Side-chain changes in a minibinder against a PadR family regulator

The target is a PadR family transcriptional regulator from Actinomycetes, or possibly one domain of it.

Target sequence: MAPTHDPQLLKGVLSLLLLRLLAERESYGYEVVQRLRELGLTDISEGSVYPALARLEREGRLHGRLVASRSGPARKYYRPTPAGDQALAQGTESWLSLAAVVHPVLVRRLPDPPTADPATAGPPRATPPTVTPPTATEDTGR

Starting binder sequence: SKELNALKKELKALRKAFAKNKSLAKSVMKAAVKLADKFEAYIARQGGKMSEEAESFMFSLEYLQEKVGDYLEQ

Structure prediction before any mutation:
């Protein structure tokens, strides 16, 4: 059983994944959903993917073209524009740089939990603030 | 809107019908095409304006048609 993925984390990288897949091969929305599921995002829905595709097109990062069909509805195929290619290159570099920082922090062992010692409990320790990882924002609304 | 809610209810019924019984694929596709016609008429009455809710409906209907069409082609 493939694990589900946290929608909030996926939301941050979905646009980058879409640009990457479409740079490898142009596709239409249904096919993109299937391609994402084949990568292991088995619970991804059209409700996440289609709005992200539409937003990338509105932002000028994807170009969409309608292809007529004799036996079914027309299909809208997407491919990256030059701005989309640039966003993919920059976003990939940014994501990999961030992942190189975040990954070792998350996989190292946590300290043992503190013992319950109310007599010596000091003021709550502030953990150092963690900067939220930069995410490829695909949010066109909530 | 009351009209869009009715369209959404029809779409939900079509999704359920196909999920329960794949032999209904051709009838589900036929109904989905008619539902698309109803949606286009609804959008025309809105002056061509597409709310976020209407856009979501359009994407879900498109996806159903592709899914059913893919089944029919195998």
């Amino acid at each position: 059983m493939a694990p589900t993925h946290d929608p909030q984390l996926l939301k941050g990288v979905l646009s980058l994944l879409l640009l990457r897949l479409l740079a490898e091969r142009e596709s239409y929305g249904y096919e993109v959903v299937q391609r994402l599921r084949e990568l292991g995002l088995t619970d991804i829905s059209e409700g996440s993917v289609y709005p992200a595709l539409a937003r990338l097109e509105r932002e000028g990062r994807l170009h969409g073209r309608l292809v007529a069909s004799r036996s079914g509805p027309a299909r809208k195929y997407y491919r990256p524009t030059p701005a989309g290619d640039q966003a993919l290159a920059q976003g990939t570099e940014s994501w990999l740089s961030l992942a190189a920082v975040v990954h070792p922090v998350l996989v190292r062992r946590l300290p043992d939990p503190p013992t319950a010692d109310p007599a010596t409990a000091g003021p709550p320790r502030a953990t150092p603030p963690t900067v939220t990882p930069p995410t490829a924002t695909e949010d066109t609304g909530r | 809107s009351k009209e869009l809610n009715a369209l959404k209810k029809e779409l939900k019924a079509l999704r359920k019908a196909f999920a329960k019984n794949k032999s209904l694929a051709k009838s589900v596709m036929k109904a989905a095409v008619k539902l698309a016609d109803k949606f286009e008429a609804y959008i025309a009455r809105q002056g061509g304006k597409m709310s976020e809710e209407a856009e979501s409906f359009m994407f879900s209907l498109e996806y159903l048609q592709e899914k059913v069409g893919d089944y029919l082609e195998q």

All structures and effects on binding described here come from computed models of the complex, not from measurement.

1. One would expect the binder carrying L7M and A32S, compared with the starting design, to bind the target far more tightly. Neither position 7 in helix 1 nor position 32 in helix 2 keeps contact with the target, before or after, so any effect is presumably indirect. Binder M29 and V33 now rest against target G72 and P73. Binder E66 trades its salt bridge with target R75 for a hydrogen bond to the backbone of target Y30, and binder Y63 loses its hydrogen bond to target R37. Both changes are kept, and this variant becomes the running best.

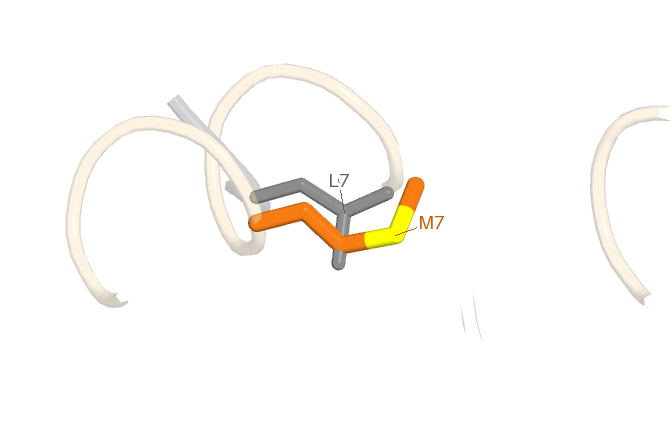
The L7M site, with no target residue near enough to draw; close-ups show old side chains in gray, new ones in orange and target residues in blue. These views use one predicted model apiece and draw its polar contacts as dashes; some don't hold up in repeat predictions, and the text doesn't count them.

2. Under E62W and K67E, both in helix 3, predicted binding is essentially unaffected. Tryptophan retains the glutamate's contact with target Y50 and also reaches target K76. Position 67 lies against target Y30 with either charge, which suggests that this contact uses the side chain's hydrocarbon stem. A salt bridge also appears between binder R15 and target E46, but there is no net advantage, and the running best stands.

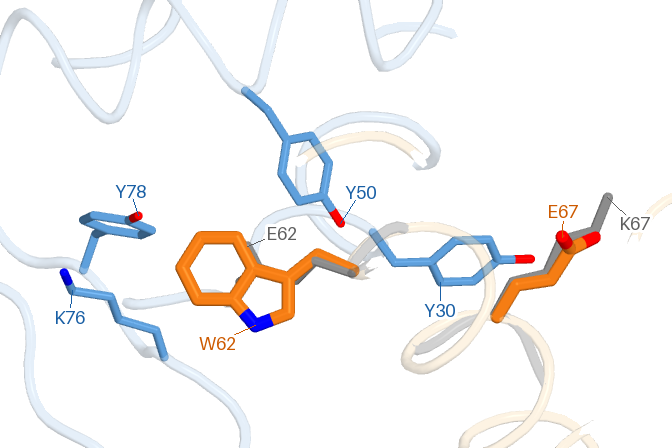
E62W and K67E with target Y30, Y50, K76 and Y78.

3. Consider E62D with L72Y, a helix 3 pair that is predicted to worsen binding greatly. In the running best, binder E62 meets target Y50 and binder L72 meets target loop residue S71, whereas the variant cannot be placed reliably on the target. Aspartate may be too short or tyrosine too bulky, but their effects cannot be separated. Neither is kept.

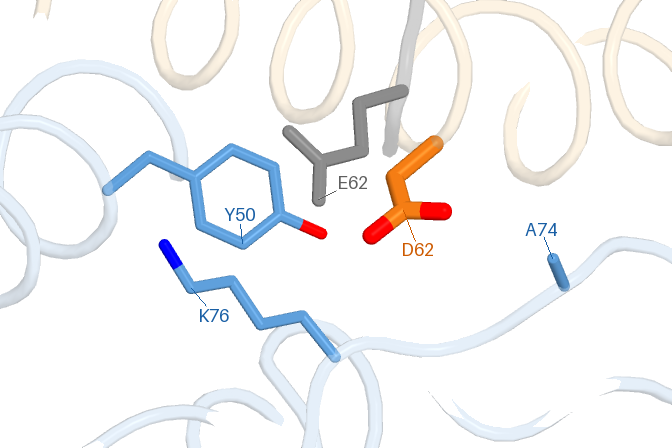
E62D with target Y50, A74 and K76.

4. The variant with F59V and S60H in helix 3 is set against the running best, and its computed binding is far inferior. Binder F59 ordinarily covers Y50, P51 and A54 on a target helix, while S60 only grazes target E46. No dependable bound arrangement emerges, plausibly because valine cannot replace an aromatic ring on this largely nonpolar patch, although histidine may contribute. The pair is dropped.

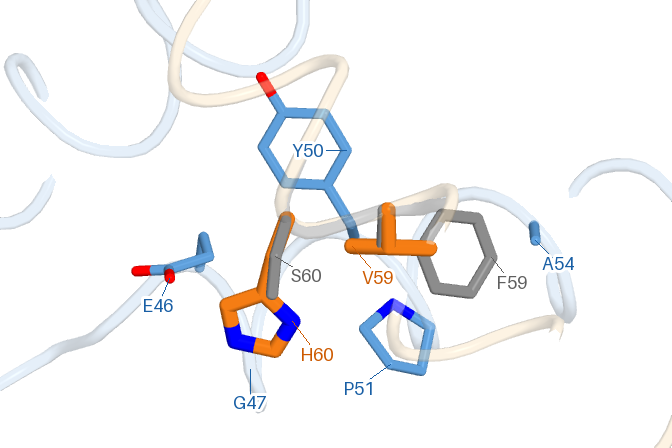
F59V and S60H, laid onto the earlier pose, with target E46, Y50, P51 and A54.

5. One would expect the variant with E62R and G69P to bind more weakly than the running best. Arginine still lies on target Y50 but brings a positive charge close to target K76. Proline, which tends to strain a helix, loses the backbone hydrogen bond from G69 in helix 3 to target S71. Binder D70 and E73 also lose hydrogen bonds, and a salt bridge gained between binder E55 and target R58 apparently cannot compensate. Both changes are discarded.

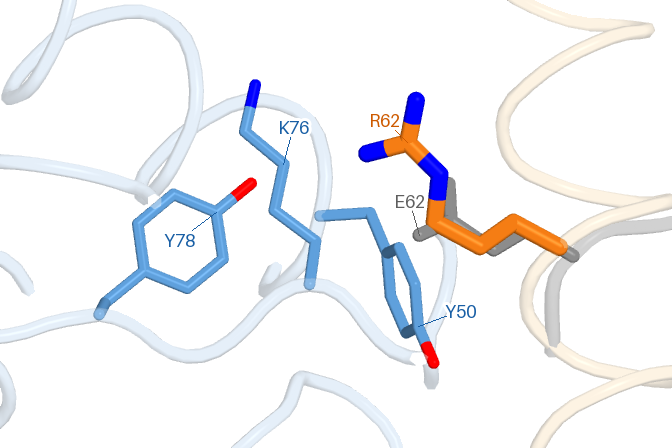
E62R with target Y50, K76 and Y78.

6. Under E62L and G69W, modelled binding is worse. Leucine preserves the contact with target Y50. Tryptophan gives up the glycine's bond to target S71, but spreads over target Y28, S69, S71 and R75 and hydrogen-bonds to S69. Meanwhile, binder E73 loses its hydrogen bonds to the backbone of target R70 and S71. The large ring seems to win its contacts at a neighbor's expense, and the running best is retained.

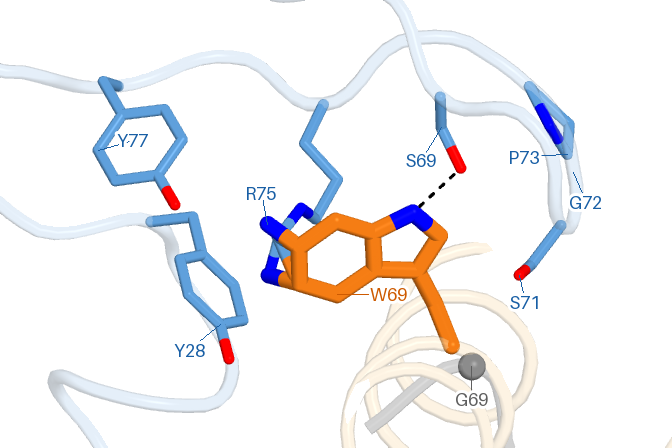
G69W with target Y28, S69, S71 and R75.

7. Consider F59E with E73Y, which together weaken predicted binding severely and leave no credible complex. In the running best, E73 near the end of helix 3 hydrogen-bonds to target S69 and S71 and to the backbone of R70 and S71, and forms a salt bridge with target R75. Tyrosine lacks the carboxylate that suits this polar site, while glutamate at binder position 59 would put charge on a largely nonpolar surface. Either could account for the loss, and neither is kept.

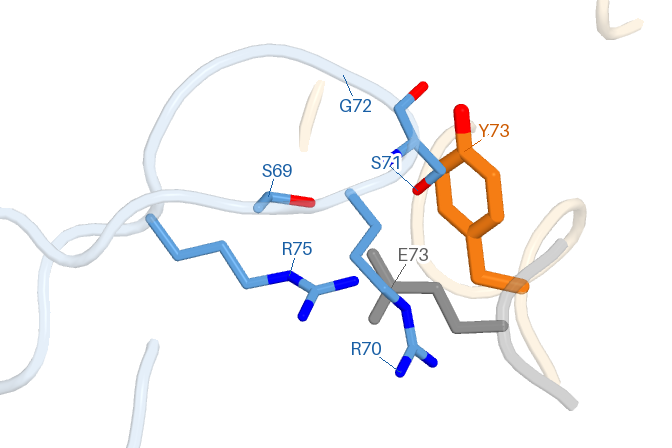
E73Y, superimposed on the earlier pose, with target S69, R70, S71 and R75.

8. Set against the running best, the variant with F59L and E73V is far inferior in computed binding. Its position on the target is uncertain. Leucine remains hydrophobic but offers target Y50 and P51 no flat ring, and valine cannot reproduce the side-chain hydrogen bonds or salt bridge of binder E73. This round cannot tell which loss matters more, and the pair is set aside.

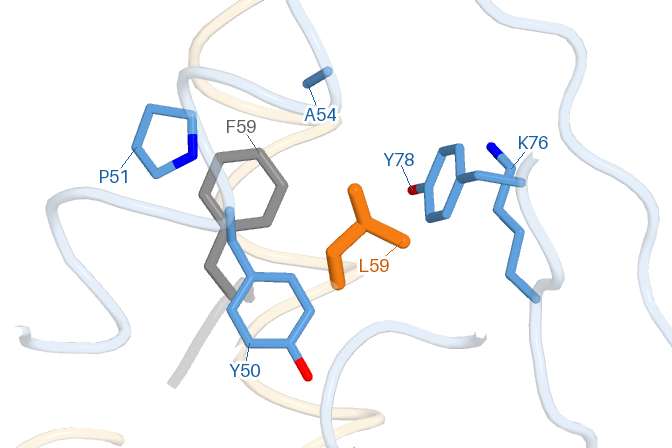
F59L with target Y50, P51 and A54.

9. One would expect the variant with E62S and E66R to bind far more weakly than the running best. Binder E66, in helix 3, normally sits against target Y28 and Y50, hydrogen-bonding to Y50 and the backbone of Y30. Arginine is a longer hydrogen-bond donor where an acceptor appears to fit, and serine at 62 may fall short of target Y50. The variant finds no reliable placement and is discarded.

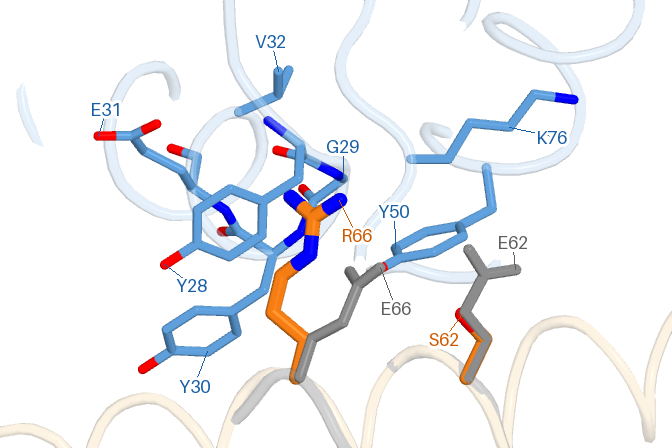
E66R and E62S, laid onto the earlier pose, with target Y28, Y30, Y50 and K76.

10. Under F59V and E66L, predicted binding is much worse, with no well-defined complex. Leucine is close to glutamate in size, but its side chain cannot accept hydrogen bonds from target Y50 or the Y30 backbone. Since valine also removes the ring at binder position 59, the cost of losing those bonds is not isolated. The running best stays.

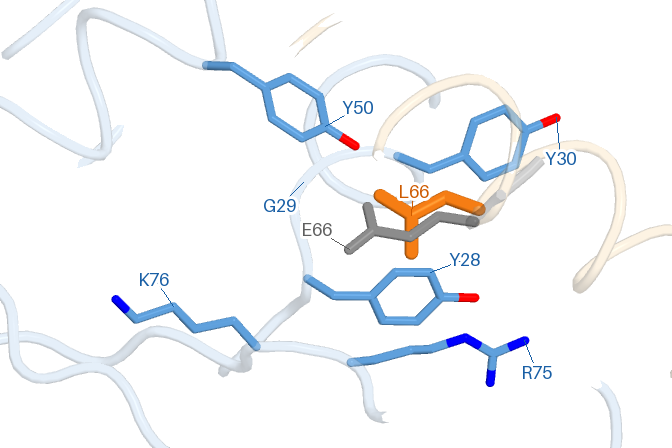
E66L, overlaid on the earlier pose, with target Y28, Y30 and Y50.

11. Consider G69Q with E73P, a pair expected to worsen binding sharply. The model gives no trustworthy arrangement, so the explanation rests on the old contacts. Proline removes the carboxylate that engages target S69, R70, S71 and R75 and may distort the end of helix 3, while glutamine may crowd the place where the binder backbone meets target S71. Neither change is carried forward.

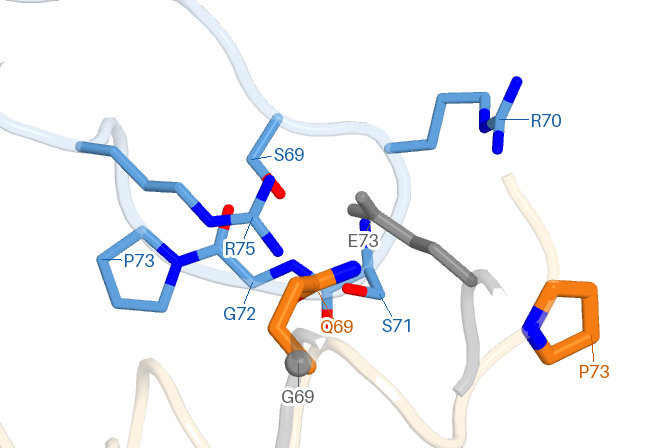
E73P and G69Q, laid onto the earlier pose, with target S69, R70, S71 and R75.

12. The variant with Y63A and E73N is set against the running best, and its modelled binding proves far inferior. Binder Y63, in helix 3, spans target Y30, V33, E46 and Y50, a surface that alanine is too small to cover. Asparagine can still form hydrogen bonds, but it is shorter than glutamate and has no charge to pair with target R75. Both losses may explain why no convincing complex forms, and the pair is dropped.

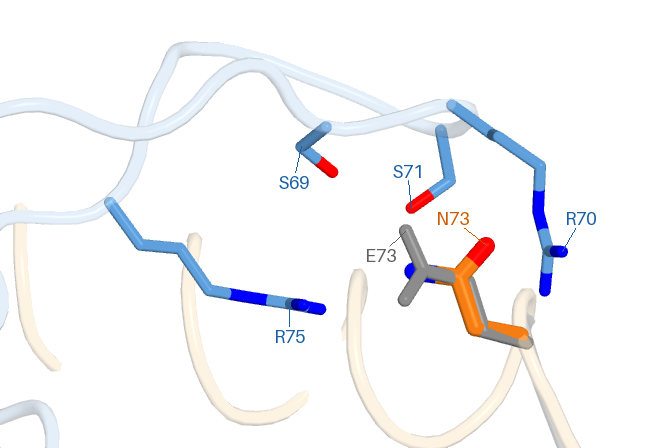
E73N, superimposed on the earlier pose, with target S69, R70, S71 and R75.

13. One would expect the variant with V33L and E66V to bind much more weakly than the running best. Binder V33, in helix 2, rests on target P73, where a longer leucine might fit poorly. Valine at 66 removes the acceptor for target Y50 and the Y30 backbone, and its branching is less suited to a helix. The bound geometry is unresolved, and neither change is kept.

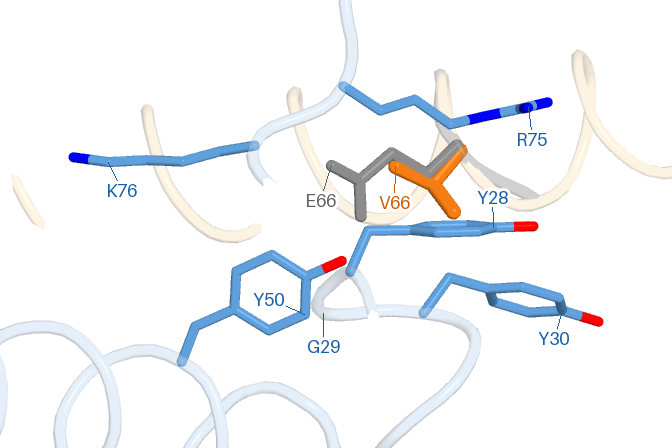
E66V, overlaid on the earlier pose, with target Y28, Y30 and Y50.

14. Under M7F and K67M, computed binding is far worse. Position 7 still has no lasting contact with the target, methionine at 67 lies against target Y30 as lysine does, and binder M29 gains contact with target P73. These contacts do not explain the decline. The running best is unchanged.

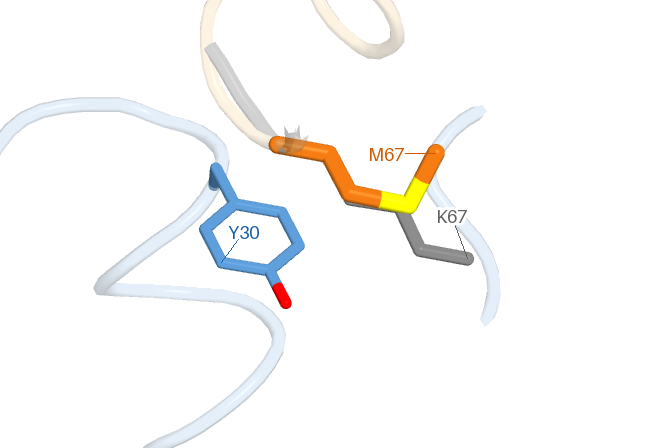
K67M with target Y30.

15. Consider M29Y in helix 2 with L72I in helix 3, which together greatly reduce predicted binding. Tyrosine touches target P73, whereas methionine lies along target S71 and G72, and isoleucine loses the leucine's contact with S71. Binder V33 parts from target P73, E66 no longer rests on target Y50, and G69 loses its hydrogen bond to target S71. The new shapes appear to unsettle the fit around the loop, despite a salt bridge gained between binder D70 and target R75. Both are discarded.

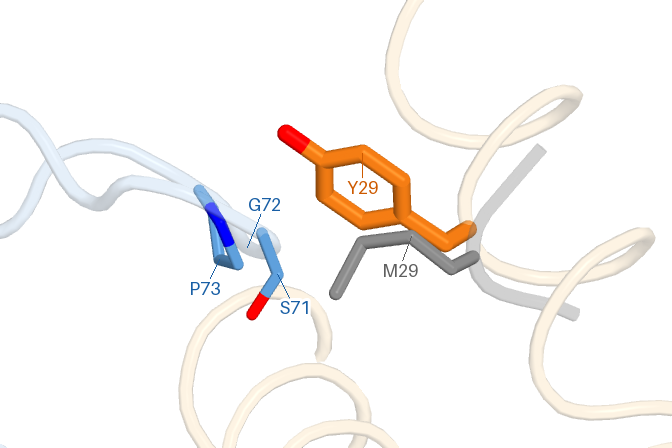
M29Y with target S71, G72 and P73.

16. Set against the running best, the variant with Y63I and G69W shows far inferior predicted binding. Isoleucine keeps contact with target E46 and Y50 but loses the tyrosine's reach to Y30 and V33, while tryptophan leans on target S71, G72 and P73. The binder shifts, gaining salt bridges to target R58 and R75 but losing the bond from its E66 to the backbone of target Y30. Less bulk at 63 and more at 69 may together unseat helix 3. The pair is not kept.

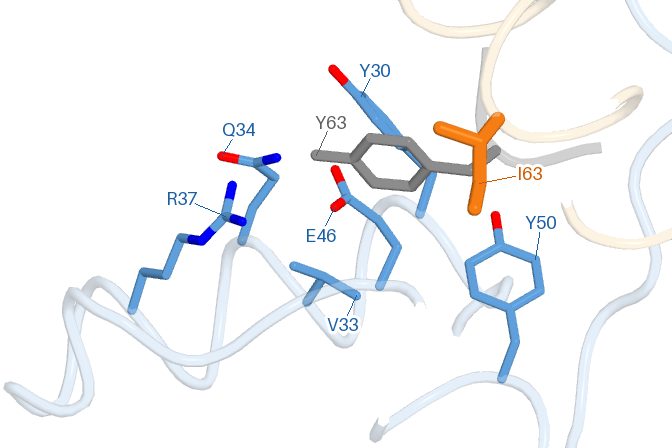
Y63I with target Y30, V33, E46 and Y50.

17. One would expect the variant with F59L and L72A to bind far more weakly than the running best. Leucine removes the ring facing target Y50, P51 and A54, and alanine probably cannot reach target S71. As in the earlier rounds that replace binder F59, no reliable complex results. This points to a need for the ring, although a second change accompanies it each time. The running best stands.

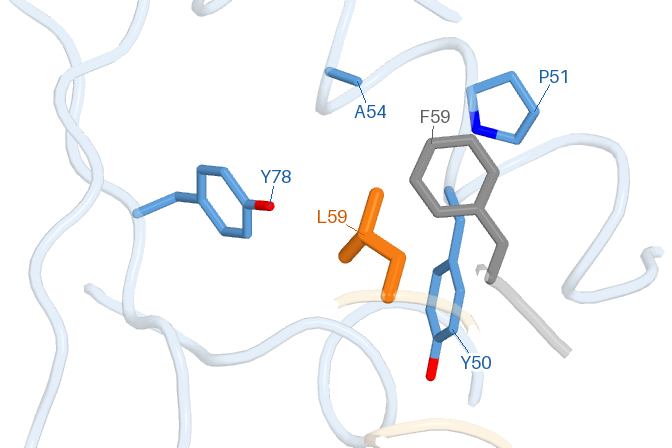
F59L with target Y50, P51, A54 and Y78.

18. Under S56N and G69A, both in helix 3, predicted binding is better. Asparagine brushes target P51, where serine makes no lasting contact. Alanine lightly touches target S69, S71 and R75 in place of the glycine's backbone hydrogen bond, and binder M29 gains contact with target P73. Such modest contacts explain little. Alanine may steady the helix while remaining small enough to fit beside the loop, but neither change is tested alone. Both are carried forward.

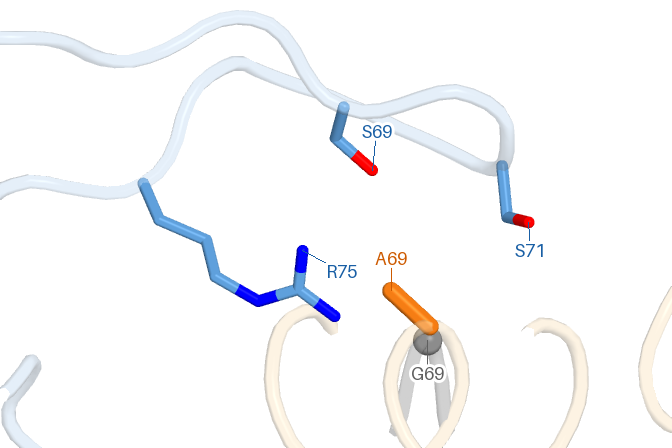
G69A with target S69, S71 and R75.

The best design overall comes from round 18 and carries L7M, A32S, S56N and G69A. Its interface is modelled with confidence, and it is predicted to bind far better than the starting design.

Final binder sequence: SKELNAMKKELKALRKAFAKNKSLAKSVMKASVKLADKFEAYIARQGGKMSEEAENFMFSLEYLQEKVADYLEQ

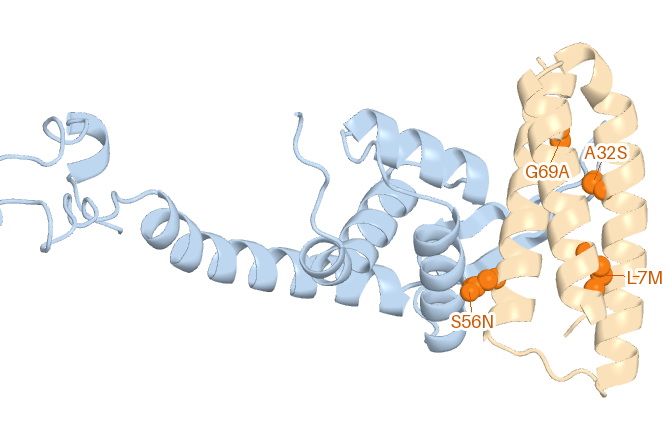
The whole final complex, with the target in pale blue, the binder in pale orange and the side chains that differ from the start as orange spheres.

Against this target, the predictions favor a helix 3 that presents aromatic rings followed by carboxylates. Binder F59 covers target Y50, P51 and A54, and binder Y63 spans target Y30, V33, E46 and Y50. Binder E66 hydrogen-bonds to target Y50 and the Y30 backbone, D70 bonds to target Y28, and E73 holds the target's S69 to S71 loop while pairing with R75. Nonpolar M29, V33 and L72 on the binder flank target S71 to P73.

The predictions also favor a small residue at binder position 69, with alanine there alongside N56, and the pair M7 and S32 away from the interface. Binder positions 62 and 67 need to reach target Y50 and Y30, it seems, and tolerate tryptophan and glutamate together, although other variants changed there fare worse. Because every change comes with a partner, these preferences are inferences. They argue against removing the rings at 59 and 63, replacing the glutamates at 66 and 73, putting proline or a bulky residue at 69, or reshaping the nonpolar residues around the loop. In these models, extra contacts and salt bridges do not make up for disturbing the hydrogen bonds that binder E66 and E73 make to the target's backbone.